Biochemist: A phenylalanine on a helix stands out in this site, among small polar residues and long basic side chains. It belongs to our target, an HTH LysR-type domain-containing protein from Betaproteobacteria, and the binder is a 92-residue miniprotein.

Target sequence: MRPRLPSLSALRAFEAAARLKSFKLAAEALSVSPTAISHQIRILEDSLSCVLFVRQTRKVDLSPEGELLYAATKEGFDCIAAGVERLRARQRSTVTLSATPAFTTKWLVAGTDNVDILFRLS

Starting binder: SDEEEEEELEDMDLTDIMWRLMDVFLEEQGELSEEDEEFFDEAIELFFDEGDERRVLELMERFIEEKLEERIGPRMRRRLRRILRMVRRRLQ

Computed backbone of the complex, before any changes:
Amino acid sequence: MRPRLPSLSALRAFEAAARLKSFKLAAEALSVSPTAISHQIRILEDSLSCVLFVRQTRKVDLSPEGELLYAATKEGFDCIAAGVERLRARQRSTVTLSATPAFTTKWLVAGTDNVDILFRLS
Amino acid sequence: SDEEEEEELEDMDLTDIMWRLMDVFLEEQGELSEEDEEFFDEAIELFFDEGDERRVLELMERFIEEKLEERIGPRMRRRLRRILRMVRRRLQ
């Protein structure tokens, strides 16, 4: 049985705020308000019964529990993002098959992530 | 009691006071108006991104004072007055 997790949106808000070191930037990245970011983090802290951010002189910083959770959530969300990107790249690779003129016998690679990778039947 | 609640507020850090203030609005009115959300956005940015606790306290004081002049229920008024007293003590 998979362990029960806090809200994924709360974990996402926390990871973004920790990574960007700014509630404003996290809010922008997730297209929500700073208030929404902060509320999600409060829900997360209550759920885990711990403090994740501590105040330093000029900047908010992570508690030891926050550092542990940030490392875990960063790794987890990076893994999920990589899986999603592999799926998107696969779909891009298959789009052009039947309408493309035959050419030569080679694979083509453009220099961007939006690259039309052409597989040729020849 | 009121005395135990007041002592709890005096021991709370500013983050917890801001959450308690937000709870008053969510519990008494059900939601934040756009104008109220803009206040909390500014307070959160001042506290977490800039670390300017005194400006947060000054902003909270003015916001609560303005809300106490509005037509609000007696329970919300009581809760806001408790928070205002805590904010003013920290400004001293």

Structural biologist: That is the target's Phe23. Nearby are its helical residues Pro34, Thr35, Ser38 and Arg42, and a loop running from Phe53 to Val60. The binder faces them mainly with its second and third helices. All the structures and binding effects we discuss come from a prediction model, not from experiments.

Biochemist: What does D41E do, in the binder's third helix?

Structural biologist: It is strongly disfavored by the calculation. Binder Asp41 rests against the target's Pro34 and hydrogen bonds to both the side chain and backbone of Thr35. With glutamate, the model finds no reliable bound arrangement. The charge is unchanged, so the extra methylene probably pushes the carboxylate past its partners.

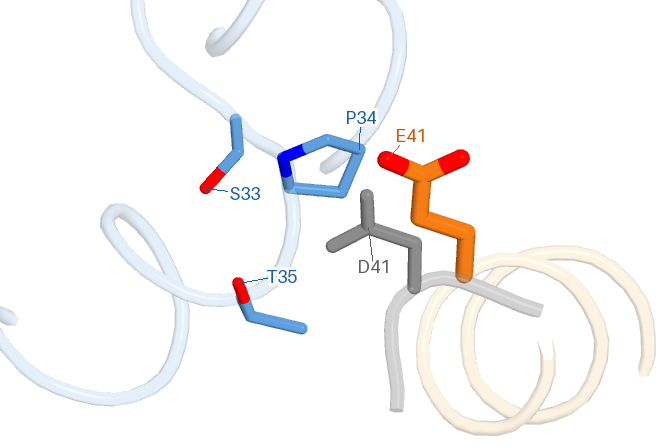
Substitution D41E near target Ser33, Pro34 and Thr35, with the old side chain gray, the new one orange and target residues blue. Only one of the repeated predictions is pictured each time, with dashes for its possible hydrogen bonds; a bond that most other predictions lack is treated as absent in the text.

Biochemist: And the same exchange in the second helix, D23E?

Structural biologist: Predicted affinity is about the same. Binder Asp23 forms a salt bridge with the target's Arg42. Glu23 makes no lasting contact, but binder Asp16 takes over the bridge, which may compensate. The starting sequence remains the working design.

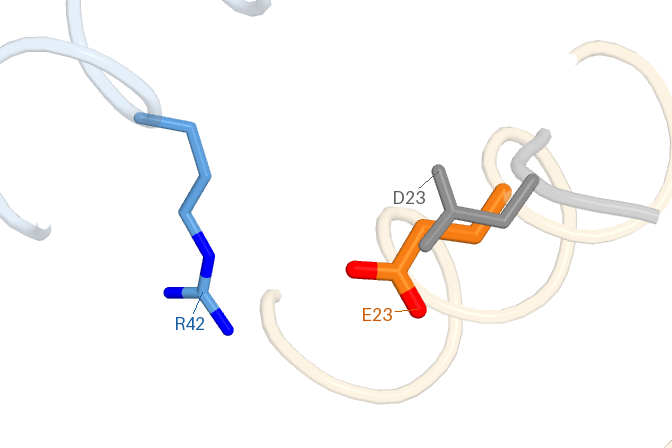
Substitution D23E beside target Arg42.

Biochemist: How does E45H fare in the third helix?

Structural biologist: It comes out behind in the prediction. Binder Glu45 lies against the target's Lys24 and Pro34, and with histidine the binder's placement becomes uncertain. A flat, polar ring may fit that surface less well than glutamate's methylenes.

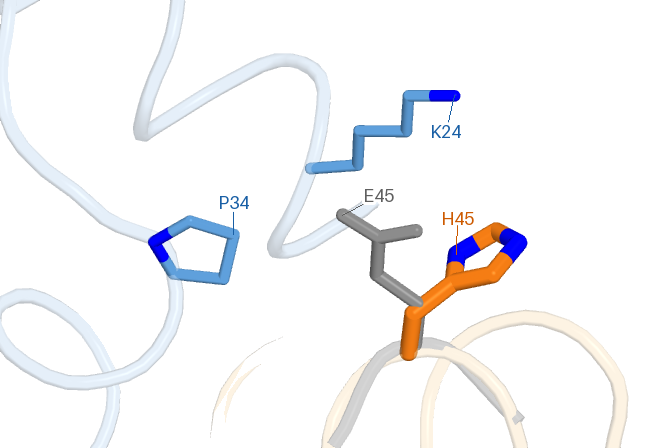
Substitution D41's helical neighbor E45H is shown with target Lys24 and Pro34.

Biochemist: What about D41T?

Structural biologist: Predicted affinity is far lower, and no convincing complex emerges. Threonine is short and can hydrogen bond, but it lacks the carboxylate that binder Asp41 offers to target Thr35. Taken with the glutamate mutant, this suggests that both reach and chemistry matter here.

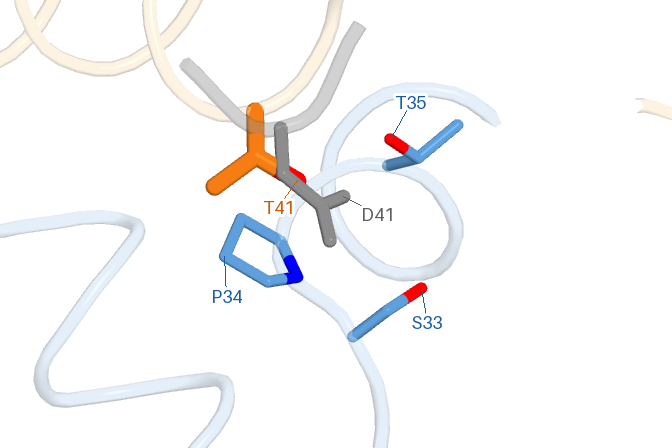
Substitution D41T with target Ser33, Pro34 and Thr35.

Biochemist: Suppose the third helix takes F40H, D41E and F48P together.

Structural biologist: The predicted effect is strongly negative. In the working design, Phe40 only grazes target Thr35, while Phe48 packs against target Phe23 and Val60. The mutant has no dependable binding mode. Proline removes that aromatic ring and tends to break helices, but D41E is very damaging alone, so the other substitutions cannot be judged.

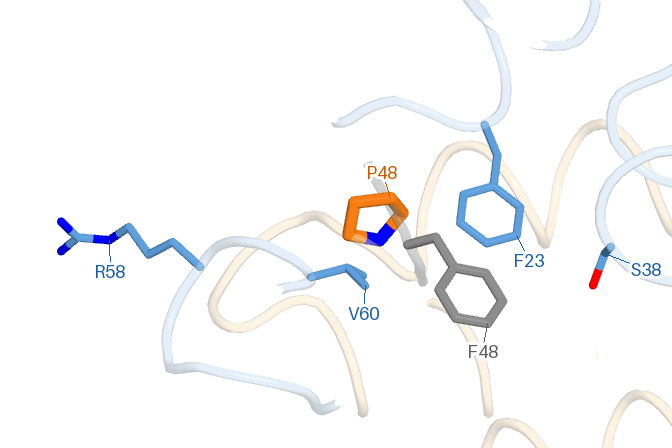
Substitution F48P, overlaid on the earlier design's pose, with target Phe23, Ser38, Arg58 and Val60.

Biochemist: What happens with F48W?

Structural biologist: It is predicted to boost binding. Binder Trp48 keeps the contacts with target Phe23 and Val60 and extends to Phe53, Val54 and Arg55 in the target's loop. The larger indole seems to cover more of this mostly nonpolar patch. This mutant becomes the working design.

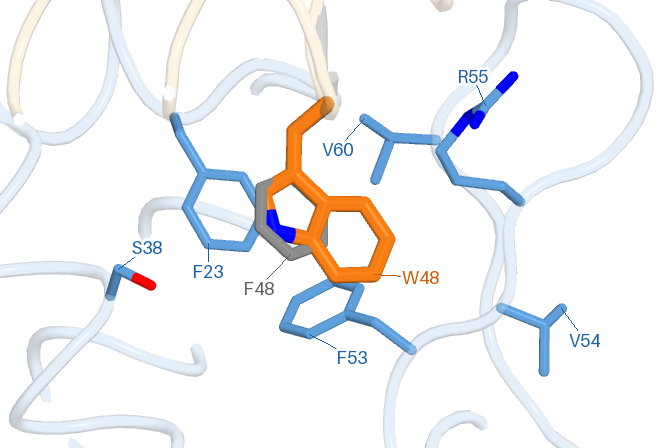
Substitution F48W among target Phe23, Ser38, Phe53, Val54, Arg55 and Val60.

Biochemist: And W48M at that position?

Structural biologist: That comes out far behind in the prediction. The packing of binder Trp48 between the target's Phe23 and its loop gives way to an uncertain complex. Methionine is hydrophobic but slender and flexible, so the patch apparently wants a broad, rigid ring. Trp48 stays.

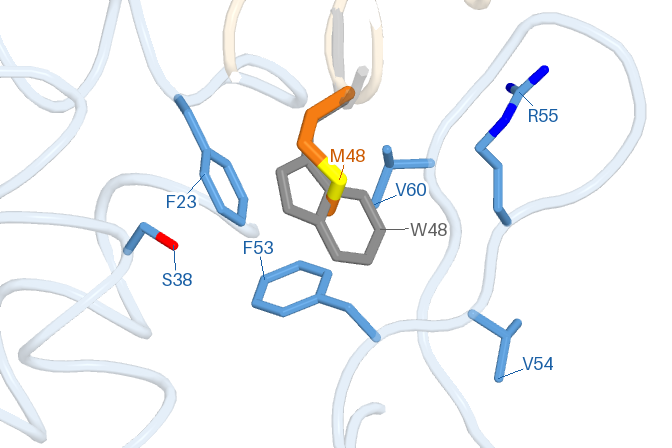
Substitution W48M among target Phe23, Ser38, Phe53, Val54, Arg55 and Val60.

Biochemist: How about D41E and E45S, with E53D in the fourth helix?

Structural biologist: The calculation heavily disfavors the combination, and the model cannot place the binder with confidence. Serine offers less surface than binder Glu45 to target Lys24 and Pro34, and aspartate shortens the side chain that bridges from binder Glu53 to target Arg55. Either might hurt, but D41E could account for the loss by itself.

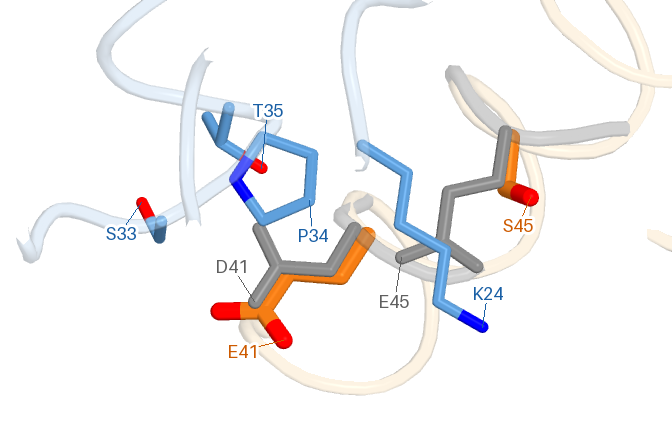
Substitutions D41E and E45S with target Lys24, Ser33, Pro34 and Thr35.

Biochemist: What of T15Y and W19S in the second helix, plus E50R in the third?

Structural biologist: Predicted affinity is higher, and all three enter the working design. Binder Thr15 has no consistent partner, whereas Tyr15 hydrogen bonds to target Ser38 and packs against Arg42 and Arg55. Binder Trp19 covers the target's Ser38, His39 and Arg42, while the smaller Ser19 keeps only Arg42, perhaps making room for the tyrosine. At binder position 50, a backbone hydrogen bond to target Arg58 is replaced by a glancing contact with Thr57. Target Arg55 also changes partners, leaving binder Glu53 for salt bridges with Asp13 and Asp16. No substitution can be credited separately.

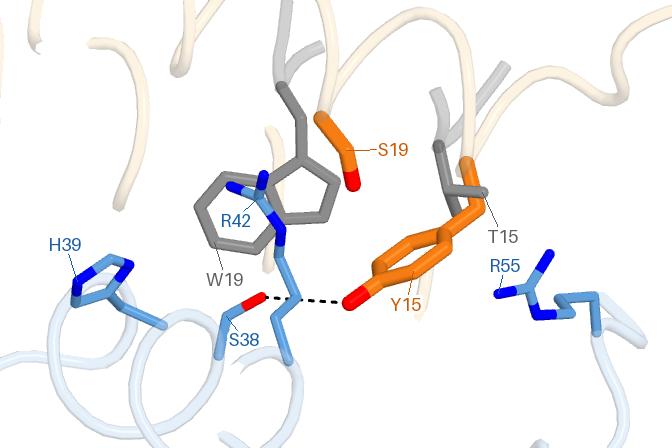
Substitutions W19S and T15Y with target Ser38, His39, Arg42 and Arg55.

Biochemist: What does the model make of D13Q, in a binder loop, with D41H and W48E?

Structural biologist: They are predicted to diminish binding sharply, with no credible complex. Gln13 lacks the charge for a salt bridge to target Arg55, His41 replaces the carboxylate at target Thr35, and Glu48 puts a charge against the patch around target Phe23. Each is a plausible liability, though their shares are unknown.

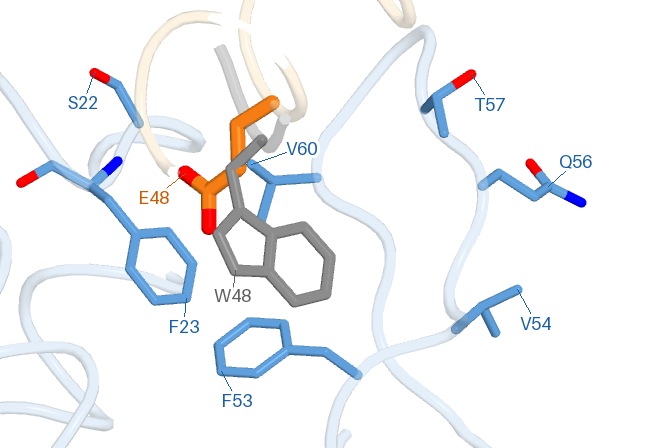
Substitution W48E, overlaid on the earlier design's pose, with target Ser22, Phe23, Phe53, Val54, Gln56, Thr57 and Val60.

Biochemist: And a charge reversal in the third helix, E37K?

Structural biologist: The predicted effect is negative. Binder Glu37 hydrogen bonds to target Ser33, and both packs against Thr35 and makes a backbone hydrogen bond with it. Lys37 merely brushes Thr35. Lysine's ammonium group cannot accept hydrogen bonds, which probably explains the loss.

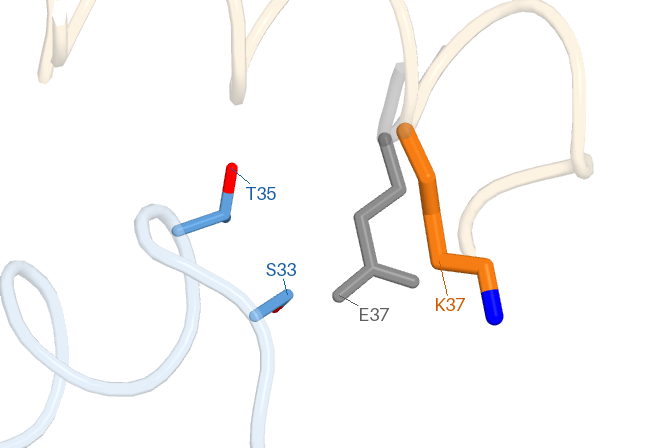
Substitution E37K beside target Ser33 and Thr35.

Biochemist: Where do Y15W, I44L and G51S leave us?

Structural biologist: Far behind in the prediction, without a trustworthy pose. Tryptophan lacks the hydroxyl that binder Tyr15 can offer target Ser38. Binder Ile44 nestles among the target's Phe23, Pro34, Thr35 and Ser38, where leucine's different branching may fit poorly. Binder Gly51, in a loop, makes a backbone-to-backbone hydrogen bond with target Thr57, and serine might restrict that loop. Any of these could be responsible.

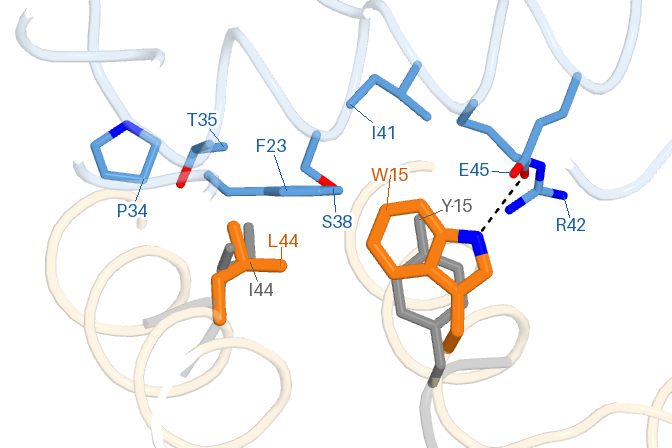
Substitutions I44L and Y15W with target Phe23, Pro34, Thr35, Ser38, Ile41, Arg42 and Glu45.

Biochemist: What about F47H, in the third helix?

Structural biologist: Predicted affinity is lower. In the working design, Phe47 leans on target Thr57, whereas His47 makes only a faint contact with Arg55. The smaller, more polar ring appears to pack less well against the target's loop.

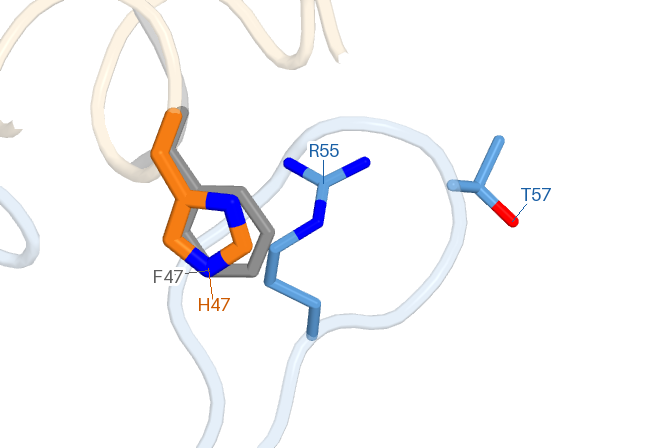
Substitution F47H near target Arg55 and Thr57.

Biochemist: And R50F, a turn further along?

Structural biologist: The calculation is essentially indifferent. Binder Arg50 skims target Thr57, and Phe50 skims Arg58. A salt bridge appears between binder Glu45 and target Lys24, without a net predicted gain. Such different side chains doing equally well suggests that this position is peripheral. Arg50 is retained.

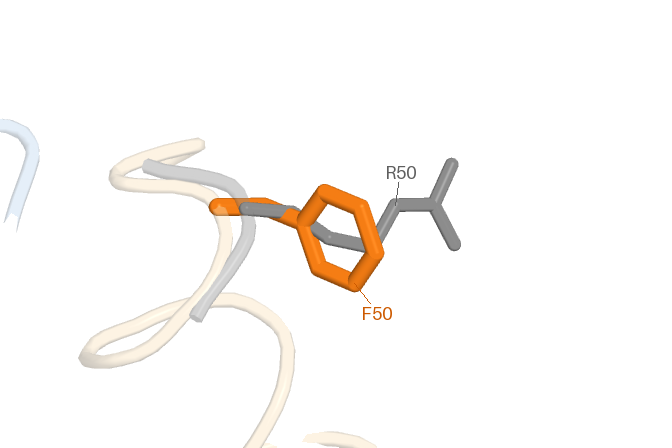
Substitution R50F, with no target residue close enough to be drawn.

Biochemist: How do D13Y, L26E and E37S do together?

Structural biologist: They are disfavored by the calculation. Binder Tyr13 loses the salt bridge to target Arg55, which also parts from binder Tyr15 and Asp16 and returns to Glu53. Ser37 gives up the hydrogen bonds to target Ser33 and Thr35, and binder Ile44 loses its packing against Thr35. Binder position 26 only just reaches target His39 as either leucine or glutamate. The changes at 13 and 37 look the likelier causes, though neither is isolated.

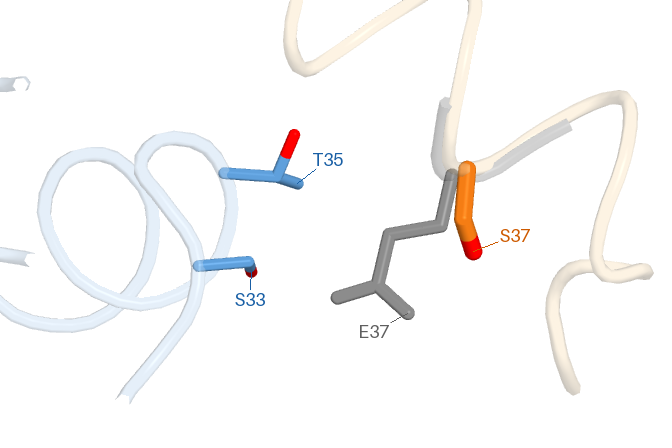
Substitution E37S beside target Ser33 and Thr35.

Biochemist: What does E45I do?

Structural biologist: It comes out ahead in the prediction and joins the working design. Binder Ile45 packs against target Lys24 and Pro34, just as Glu45 does, so the contacts alone do not explain the gain. A branched hydrocarbon may suit the proline ring and lysine's methylenes better than either glutamate or histidine.

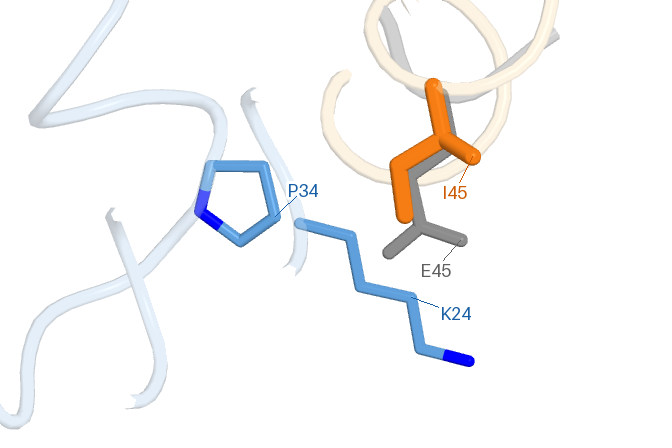
Substitution E45I with target Lys24 and Pro34.

Biochemist: Which design is best overall?

Structural biologist: The one carrying T15Y, W19S, E45I, F48W and E50R. Its predicted affinity is far higher than the starting binder's, and its interface is modelled with confidence.

Final binder: SDEEEEEELEDMDLYDIMSRLMDVFLEEQGELSEEDEEFFDEAIILFWDRGDERRVLELMERFIEEKLEERIGPRMRRRLRRILRMVRRRLQ

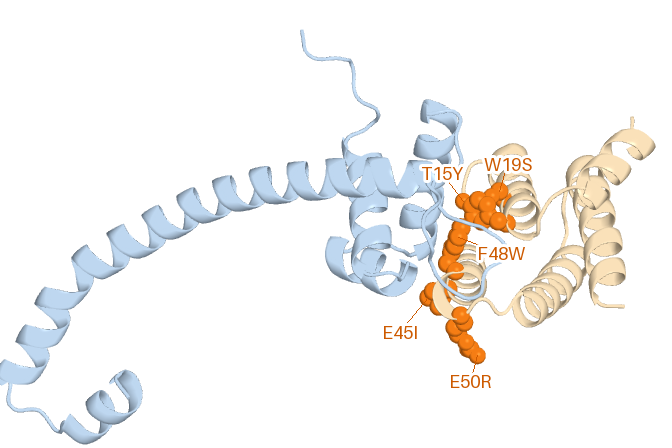
The whole final complex, with the target pale blue, the binder pale orange and side chains that differ from the start as orange spheres.

Biochemist: So what does this target want from a binder?

Structural biologist: The predictions favor a third helix that combines precise polar contacts with nonpolar packing. Binder Asp41 and Glu37 supply carboxylates to the target's Thr35 and Ser33. Ile44 and Ile45 cover the surface around target Pro34, and Trp48 lays a broad ring against target Phe23, Phe53 and Arg55. Phenylalanine is preferred to histidine at binder position 47. Binder Asp49 hydrogen bonds to target Ser22 and the backbone of Phe23 and Lys24, although no mutant tests it.

In and just before the second helix, the favored arrangement has Tyr15 reaching target Ser38, a small Ser19 beside it, and aspartates at 13, 16 and 23 pairing with target Arg55 and Arg42. Binder positions 23 and 50 tolerate the single changes tried. The predictions argue against replacing Asp41, even with glutamate, and against lysine at 37, histidine at 45 or 47, and giving up the aromatic ring at 48.